The target is a VOC family protein from Algoriphagus: MKKRVTGVGGIFFKVKDPAKTKDWYRKHLGLHTDDYGTTFEYRSSDNPEKKEFLQWSPMKDDTTYFKPSEKDFMINYCVENLEELVEELKKKASLF

The starting design is an antibody Fv: VH: EVQLVESGGGLVQPGRSLRLSCAASGFFFGNNDMHWVRQAPGKGLEWVSGINPYGAYSDYADSVKGRFTISRDNAKNSLYLQMNSLRAEDTALYYCAKFPDPPFIYLPQSAYWGQGTLVTVSS VL: DIQMTQSPSSLSASVGDRVTITCRASQSVLSYLNWFQHKPGKAPKLLIYGATKLQSGVPSRFSGSGSGTDFTLTISSLQPEDFATYYCQQHDYDVPSTFGQGTKLEIK

This is the structural model for those sequences.
């Protein structure tokens, strides 16, 4: 069976102070943030009738959420199992 | 249909060991933190332990730290709790659980629980 | 460690009443708070996530409010099936979690 990436579901990155970072983006770039960060909604050209989401989240720099990765960021992918599964959700990945 | 099915509970003497299992189906087990939660008779829910999707980080309530070990086998969609040096206070119904995923709070959320497996620690 | 304190520990109310249950965290948990309903012999059921968001399939008489340290679960018009114990749960993106001690809701 072959999994296939269908999009980016999340971008997560470590910062010293998530609240201060979110406030900076709100103030200087007009990004509306909440306690979880920001969710972007979009539609891919391949399936424009389906909403897609990308979560953008600054996270505390001592988080264990990225383990076993030692990187300061994490990219989460949406995947589809072509065999029998409905397209869903996310895959954690680290940049090399 | 999502299912979490706990097993391995039973009656055991203090100081002995027991291994709980949880078989998962109907969701992407390997993408989720997994947890054990217990409820002692007449008491509330107590978080016992949790483990990240890769098995690379786990944590424990102070009451069980050093005695219990959580593990997972993603190839078998299974979660485990090894309970050593059992005490009478460990008597409880033990649930396998998946909680809402805070980084993806704007997506449809899920929480899954099994029906529990009873552990009785008594002489 | 974050401690979650629910109030009251138990509550008696009549069908049709408006019921409120509070949860206080020992330090700020932002909006990382869930509410569960637990009936004897059943698995806990998620009602509210993210402090305020109603879970799919949960009746609209349930609502959540608050952020930081003080949170409230409200049942706007109590129904017979709402007899249960209610738990708040702190859970952010890291593995550890904490439940409140529970609030038992009984009918008068």
């Amino acid at each position: 069976m072959k999994k296939r990436v269908t999009g980016v579901g999340g971008i997560f990155f470590k910062v010293k102070d998530p609240a201060k970072t979110k406030d900076w983006y709100r103030k200087h770039l007009g990004l509306h943030t909440d306690d979880y960060g920001t969710t972007f909604e979009y539609r891919s050209s391949d399936n424009p009738e389906k909403k897609e989401f990308l979560q953008w989240s600054p996270m505390k720099d001592d988080t264990t959420y990225f383990k076993p990765s030692e990187k300061d960021f994490m990219i989460n992918y949406c995947v589809e199992n072509l065999e029998e599964l409905v397209e869903e959700l996310k895959k954690k990945a680290s940049l090399f | 249909e999502v299912q979490l099915v706990e097993s391995g509970g039973g009656l055991v003497q203090p100081g002995r060991s027991l291994r709980l299992s949880c078989a998962a189906s109907g969701f992407f087990f390997g993408n989720n933190d997994m947890h054990w939660v217990r409820q002692a008779p007449g008491k509330g829910l107590e978080w016992v332990s949790g483990i990240n999707p890769y098995g690379a980080y786990s944590d424990y309530a102070d009451s069980v730290k050093g005695r219990f070990t959580i593990s997972r086998d993603n190839a078998k969609n299974s979660l485990y709790l090894q309970m050593n040096s059992l005490r009478a206070e460990d008597t409880a119904l033990y649930y396998c659980a998946k909680f809402p995923d805070p980084p993806f709070i704007y997506l449809p959320q899920s929480a899954y629980w099994g029906q529990g497996t009873l552990v009785t620690v008594s002489s | 460690d974050i401690q979650m304190t629910q109030s009251p520990s138990s509550l008696s109310a009549s069908v049709g009443d408006r019921v409120t249950i509070t949860c206080r965290a020992s330090q700020s948990v932002l909006s990382y708070l869930n509410w569960f309903q637990h009936k004897p012999g059943k698995a806990p059921k998620l009602l509210i996530y993210g402090a305020t968001k109603l879970q799919s399939g949960v009746p609209s008489r349930f609502s959540g409010s608050g952020s930081g340290t003080d949170f409230t679960l409200t049942i706007s018009s109590l129904q017979p099936e709402d007899f249960a114990t209610y738990y708040c749960q702190q859970h952010d993106y890291d593995v550890p979690s904490t439940f409140g001690q529970g609030t038992k809701l009984e009918i008068k």

The site was a sheet surface bearing Phe12, Thr39, Phe53 and Gln55, bordered by the Asp34 to Tyr36 loop and the stretch from Met59 to Pro68. Antibody residues are called heavy or light, numbered sequentially along each chain; all others are the target's. Every structure and outcome here was computed, and real binding may differ.

The first trial changed heavy proline 102 to leucine and heavy tyrosine 106 to tryptophan. The variant showed essentially unchanged predicted binding. Heavy Leu102 lay against Tyr36, as proline had. The larger heavy Trp106 kept Thr39, reached Phe53 and hydrogen-bonded to Gln55, but the extra contacts brought no net benefit, so the starting sequence remained the working design.

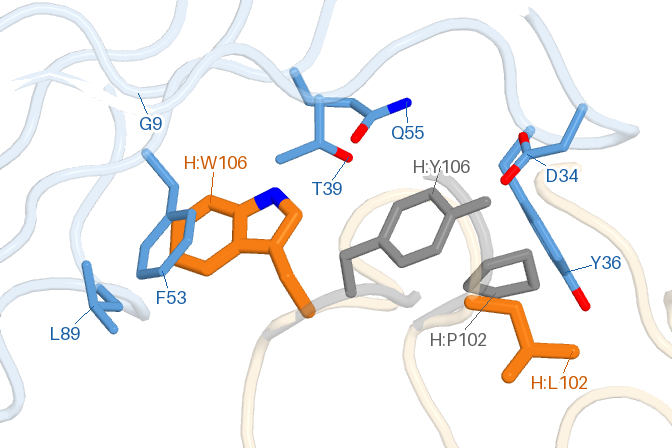
Heavy tyrosine 106 to tryptophan and proline 102 to leucine near Tyr36, Thr39, Phe53 and Gln55, with old side chains gray, new ones orange and target residues blue. In every panel, a dashed line is a polar contact in that particular model; the text follows the consensus of the predictions, so the two can differ.

Next came heavy proline 102 to methionine and light tyrosine 93 to tryptophan. Set against the working design, this variant had superior predicted binding. Heavy Met102 still touched Tyr36. Light Trp93 kept Met59 and Tyr65 but gave up Lys60 and Thr63, and two light-chain salt bridges to Lys60 disappeared. A broad ring may suit that hydrophobic pair, though either change could have been responsible. Both were carried forward.

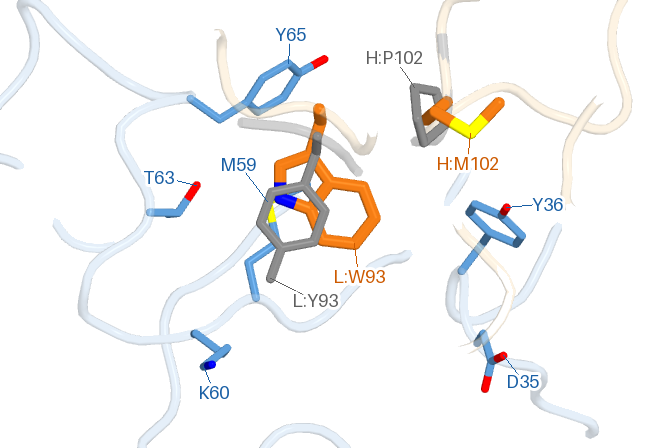
Light tyrosine 93 to tryptophan and heavy proline 102 to methionine, near Tyr36, Met59 and Tyr65.

For heavy tyrosine 57 to arginine with light aspartate 94 to glutamine, predicted binding was sharply down. Heavy Arg57 hydrogen-bonded to Thr64 but lost Lys67, whose charge may have repelled it. Light Gln94 held Thr63 while losing the bonds to Thr64 and the Tyr65 backbone. Neither change was kept.

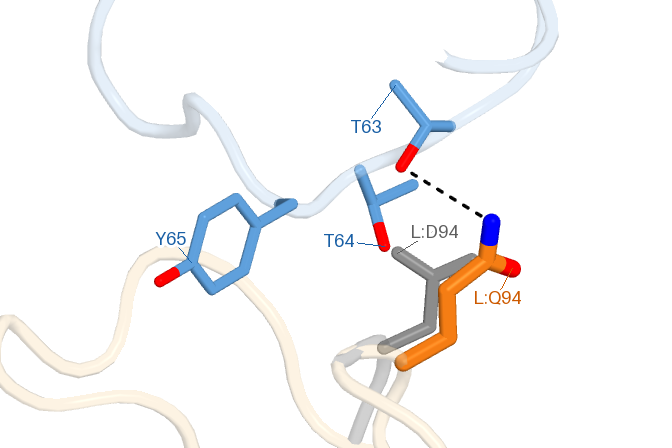
Light aspartate 94 to glutamine, beside Thr63, Thr64 and Tyr65.

Then came heavy proline 103 to threonine and heavy leucine 107 to glycine. In silico, affinity declined steeply. Heavy Thr103 stayed on Phe12 and traded packing against Tyr65 for a hydrogen bond. Heavy Gly107 lost leucine's contacts with Phe53 and Lys90, and heavy Phe104 slipped off Phe12. Both changes could have loosened the heavy CDR3 loop, and both were dropped.

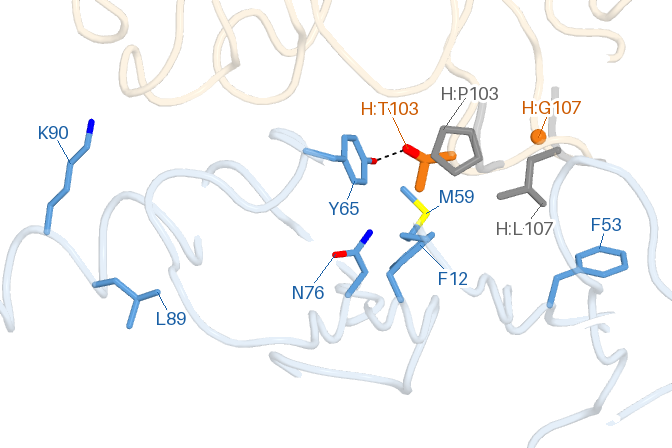
Heavy proline 103 to threonine and leucine 107 to glycine, near Phe12, Phe53, Tyr65 and Lys90.

Heavy isoleucine 105 to lysine, with light tyrosine 32 to phenylalanine, was expected to improve binding. Isoleucine had touched only Tyr36. Heavy Lys105 kept that contact, formed a salt bridge with Asp34 and bonded through its backbone to Gln55. Light Phe32 lost its hydrogen bond to the Asp35 backbone but still lay against Asp35 and Tyr36. A positive charge plausibly suited this acidic loop, though the lysine was not tested alone. Both changes entered the working design.

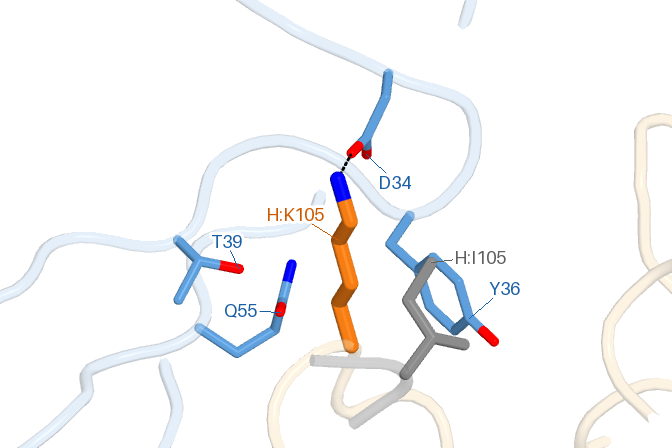
Heavy isoleucine 105 to lysine, among Asp34, Tyr36 and Gln55.

The variant with heavy tyrosine 57 to lysine and light leucine 30 to asparagine showed reduced predicted binding. Heavy Lys57 still met Thr64 and Lys67, and light Asn30 still met Asp35, so the contacts offered no clear explanation. The working design stood.

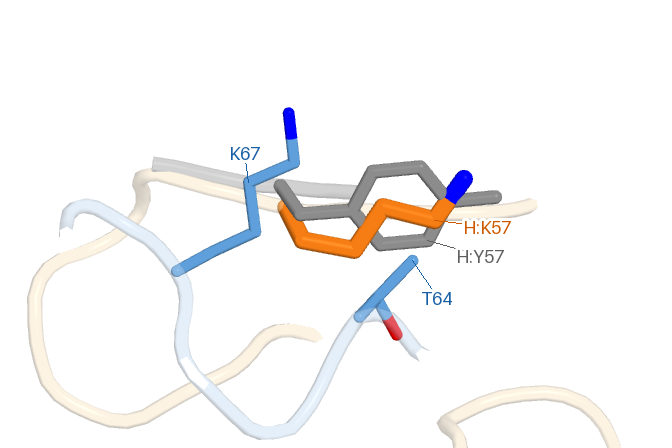
Heavy tyrosine 57 to lysine, beside Thr64 and Lys67.

Heavy tyrosine 54 to aspartate and heavy lysine 105 to asparagine were then set against the working design, and predicted binding was far inferior. Heavy Asp54 touched Pro68, where tyrosine had no lasting contact. Heavy Asn105 kept Tyr36 and Gln55 but replaced the Asp34 salt bridge with a neutral hydrogen bond, a likely contributor. The pair was discarded.

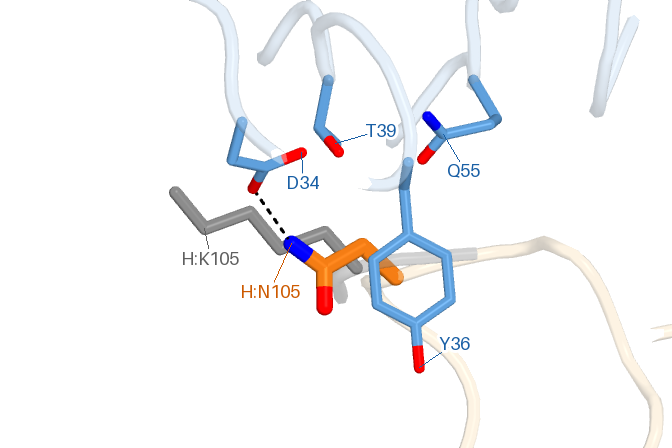
Heavy lysine 105 to asparagine, among Asp34, Tyr36 and Gln55.

With heavy proline 103 to tyrosine and light phenylalanine 32 to asparagine, computed binding was down heavily. Heavy Tyr103 added Tyr36 and Ser57 to proline's contacts with Phe12, Met59 and Tyr65. Light Asn32 hydrogen-bonded to Tyr36 but left Asp35. The antibody shifted, and heavy Lys105 no longer packed against Asp34 or Tyr36, perhaps crowded by the new ring. Neither change stayed.

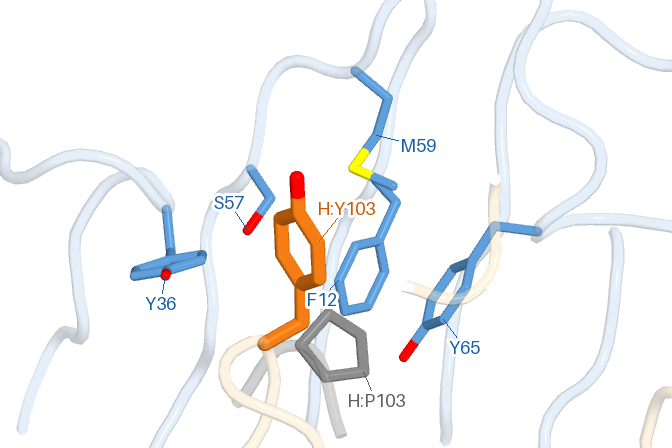
Heavy proline 103 to tyrosine, near Phe12, Tyr36, Ser57, Met59 and Tyr65.

The next trial took heavy phenylalanine 28 to asparagine and heavy phenylalanine 104 to isoleucine. Modelled affinity declined relative to the working design. Heavy 28 lost only a glancing contact with Leu82. Heavy Ile104 kept Phe12 and Gln55 but missed Asn76, and heavy Pro103 lost Met59. A flat ring may cover this sheet better than a branched chain. Both phenylalanines were retained.

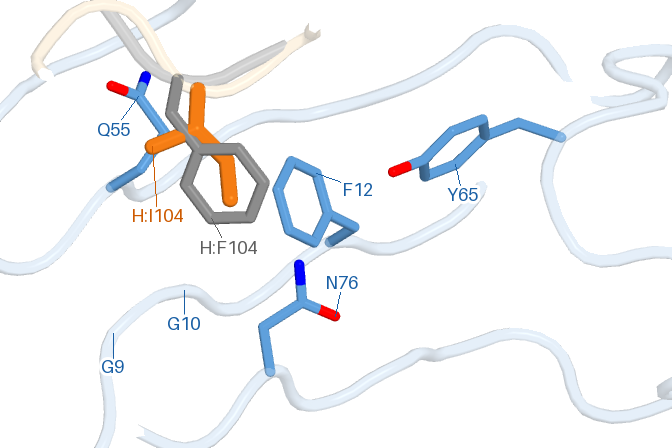
Heavy phenylalanine 104 to isoleucine, near Phe12, Gln55 and Asn76.

Heavy proline 103 to glutamate, with heavy lysine 105 to asparagine, was expected to weaken binding. Heavy Glu103 hydrogen-bonded to Tyr65 but lost Met59, and placed a charge against nonpolar Phe12, probably at some cost. Heavy Asn105 again offered Asp34 a hydrogen bond in place of the salt bridge. Both were set aside.

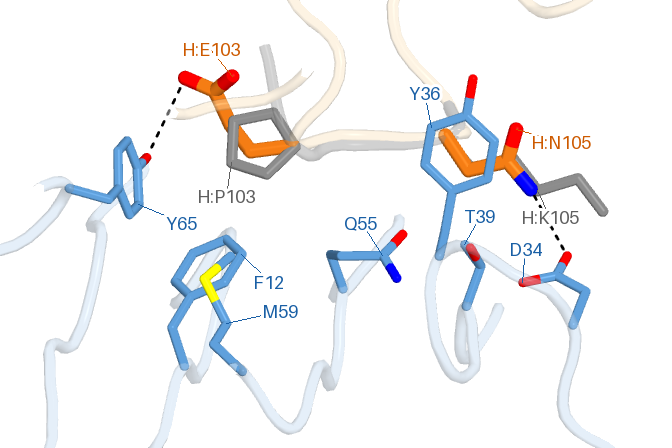
Heavy proline 103 to glutamate and lysine 105 to asparagine, near Phe12, Asp34, Met59 and Tyr65.

The variant carrying heavy alanine 56 to serine and light aspartate 94 to proline showed greatly reduced predicted binding. Heavy Ala56 had rested on Lys67 and Pro68, and light Asp94 had bonded to Thr63 and the Thr64 backbone. Proline's side chain cannot make such bonds, but the variant could not be placed reliably on the target, leaving the cause uncertain. It was dropped.

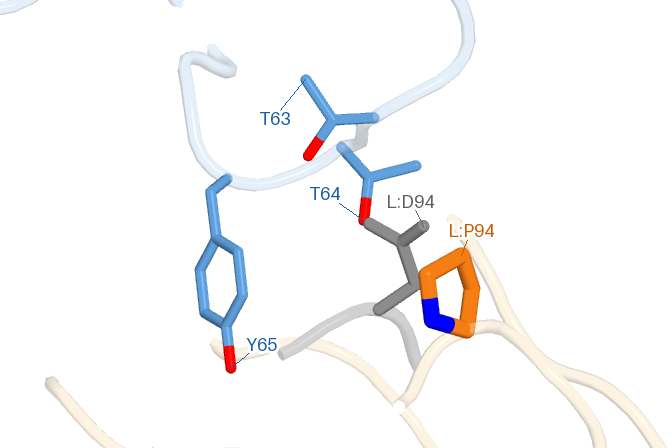
Light aspartate 94 to proline, with Thr63, Thr64 and Tyr65.

Heavy tyrosine 54 to tryptophan with heavy tyrosine 106 to histidine gave predicted binding about indistinguishable from the working design's. Heavy Trp54 gained Pro68. The smaller heavy His106 kept Phe53 but lost Thr39, Gln55 and a hydrogen bond to the Gly9 backbone. Either those contacts mattered little or the changes offset each other. The working design stayed.

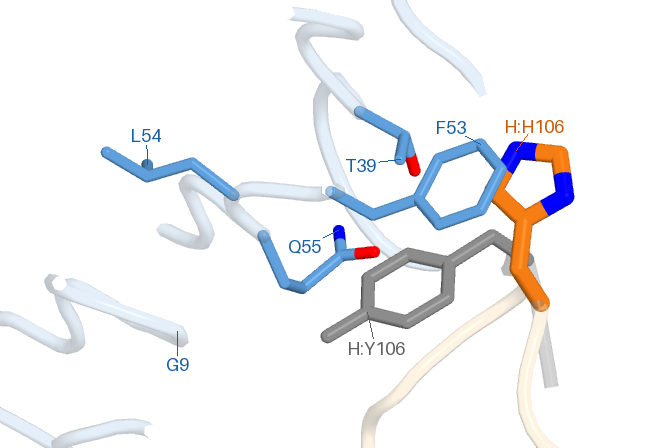
Heavy tyrosine 106 to histidine, near Gly9, Thr39, Phe53 and Gln55.

For heavy lysine 105 to serine and light aspartate 94 to threonine, predicted binding was far down. Heavy Ser105 hydrogen-bonded to Thr39 and Gln55 but did not reach Asp34. Light Thr94 only grazed Thr63 and Thr64, where aspartate had made hydrogen bonds. Two polar anchors went together, so either could have mattered. Neither change was adopted.

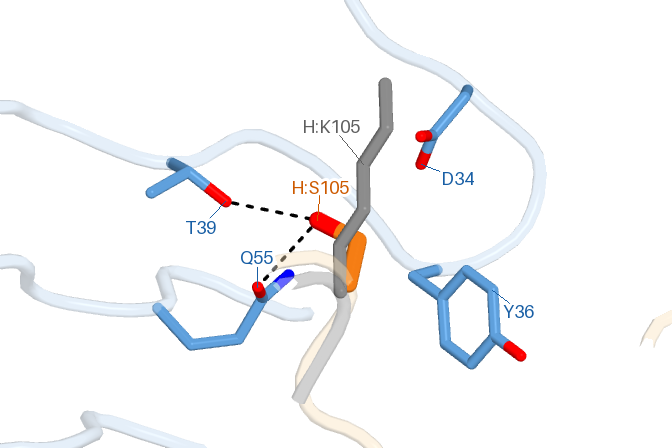
Heavy lysine 105 to serine, among Asp34, Tyr36, Thr39 and Gln55.

Then came heavy lysine 105 to isoleucine and light phenylalanine 32 to leucine. In silico, affinity fell far below the working design's. Each new residue touched only Tyr36, heavy Ile105 having lost Asp34 and Gln55, and light Leu32 having lost Asp35. Hydrophobic contact with Tyr36 apparently could not replace that hold on the acidic loop. The pair was dropped.

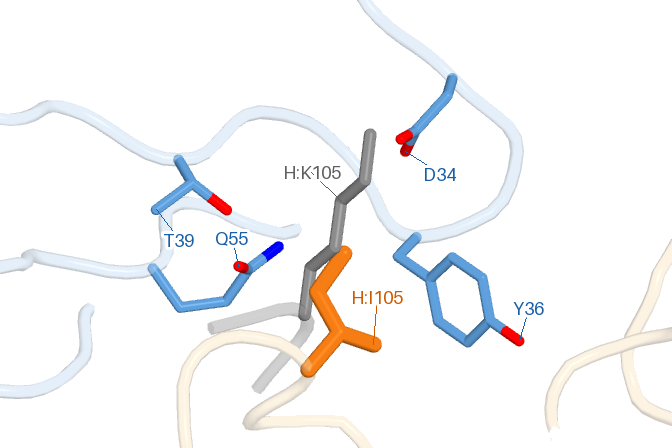
Heavy lysine 105 to isoleucine, near Asp34, Tyr36 and Gln55.

Heavy tyrosine 57 to glutamine, with heavy proline 103 to lysine, was expected to weaken binding greatly. Heavy Gln57 kept Thr64 and Lys67. Heavy Lys103 held only Tyr65, losing Phe12 and Met59, and the antibody moved on the target. A charged side chain seemed again a poor match for this nonpolar patch. Neither change was kept.

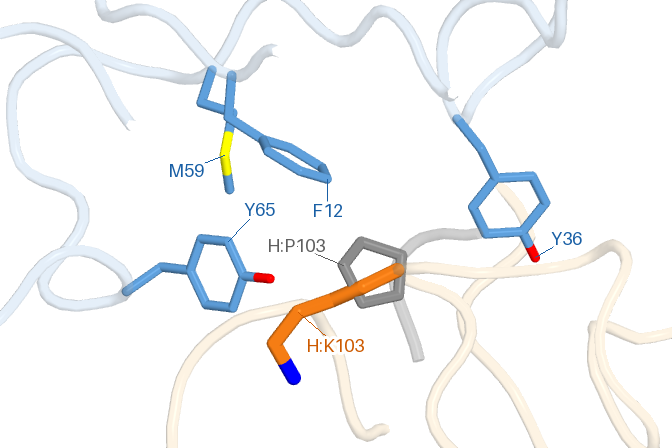
Heavy proline 103 to lysine, near Phe12, Met59 and Tyr65.

The variant with heavy tyrosine 54 to phenylalanine and heavy proline 103 to phenylalanine showed much reduced predicted binding. Heavy Phe54 touched Pro68. Heavy Phe103 added Tyr36, Gln55 and Ser57, while heavy Lys105 lost its packing on Asp34 and Tyr36 and its bond to Gln55. Even a nonpolar replacement seemed to disturb the loop, suggesting that proline's compact, rigid shape mattered. The working design stood.

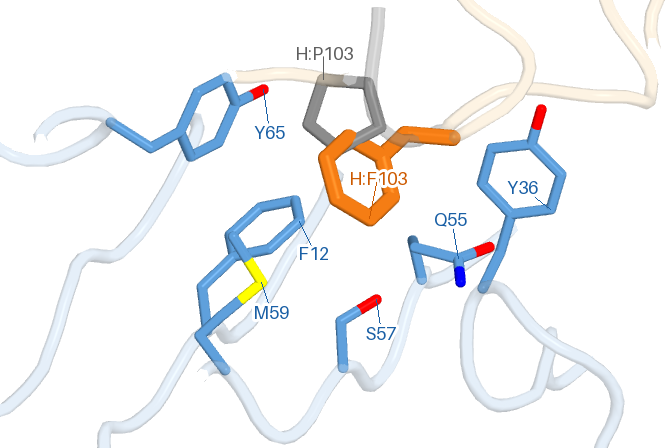
Heavy proline 103 to phenylalanine, near Phe12, Tyr36, Gln55, Ser57, Met59 and Tyr65.

Light leucine 30 to lysine and light aspartate 94 to histidine were set against the working design, and predicted binding was about the same. Light Lys30 lay against Asp35, as leucine had, without a salt bridge. Light His94 kept the hydrogen bond to Thr63 but lost the one to Thr64, so aspartate was apparently not indispensable. Neither change was carried forward.

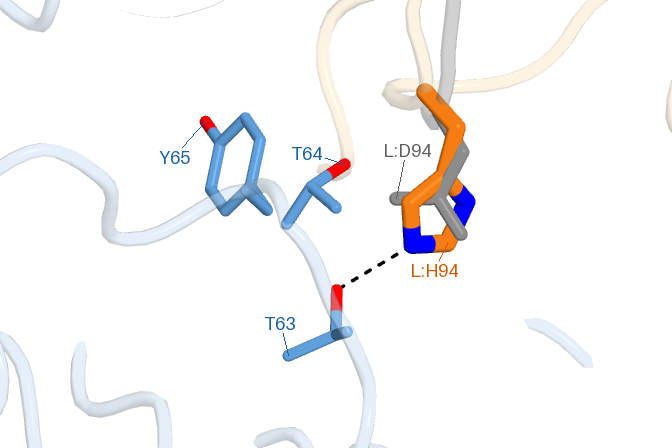
Light aspartate 94 to histidine, beside Thr63, Thr64 and Tyr65.

The best design came from the fifth trial, carrying heavy Met102 and Lys105 with light Phe32 and Trp93. Its interface was modelled with confidence, and its predicted binding was far better than at the start.

Its sequence is: VH: EVQLVESGGGLVQPGRSLRLSCAASGFFFGNNDMHWVRQAPGKGLEWVSGINPYGAYSDYADSVKGRFTISRDNAKNSLYLQMNSLRAEDTALYYCAKFPDMPFKYLPQSAYWGQGTLVTVSS VL: DIQMTQSPSSLSASVGDRVTITCRASQSVLSFLNWFQHKPGKAPKLLIYGATKLQSGVPSRFSGSGSGTDFTLTISSLQPEDFATYYCQQHDWDVPSTFGQGTKLEIK

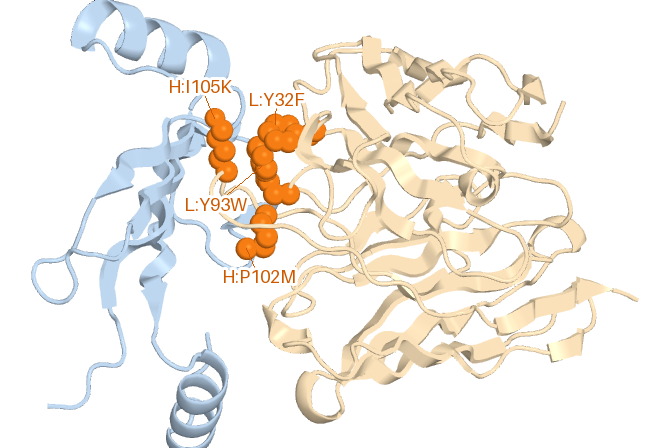
The final complex, with the target pale blue, the antibody pale orange and side chains that differ from the start as orange spheres.

So what does this target want? The changes all came in pairs, so each preference is an inference. The predictions favor a compact, rigid proline at heavy 103 against Phe12, Met59 and Tyr65, an aromatic ring at heavy 104 over Phe12, and a long, positive side chain at heavy 105 reaching Asp34. Around that core, they favor rings at light 32 against Asp35 and Tyr36, light 93 against Met59 and Tyr65, and heavy 57 against Thr64 and Lys67. Light 94 did best with aspartate or histidine bonding to Thr63, while heavy 106 accepted several aromatic residues on the sheet.

The predictions argue against bulky or polar replacements at heavy 103, removing the charge at heavy 105, and giving up the rings at heavy 57, heavy 104 or light 32, even when a substitute makes new contacts of its own.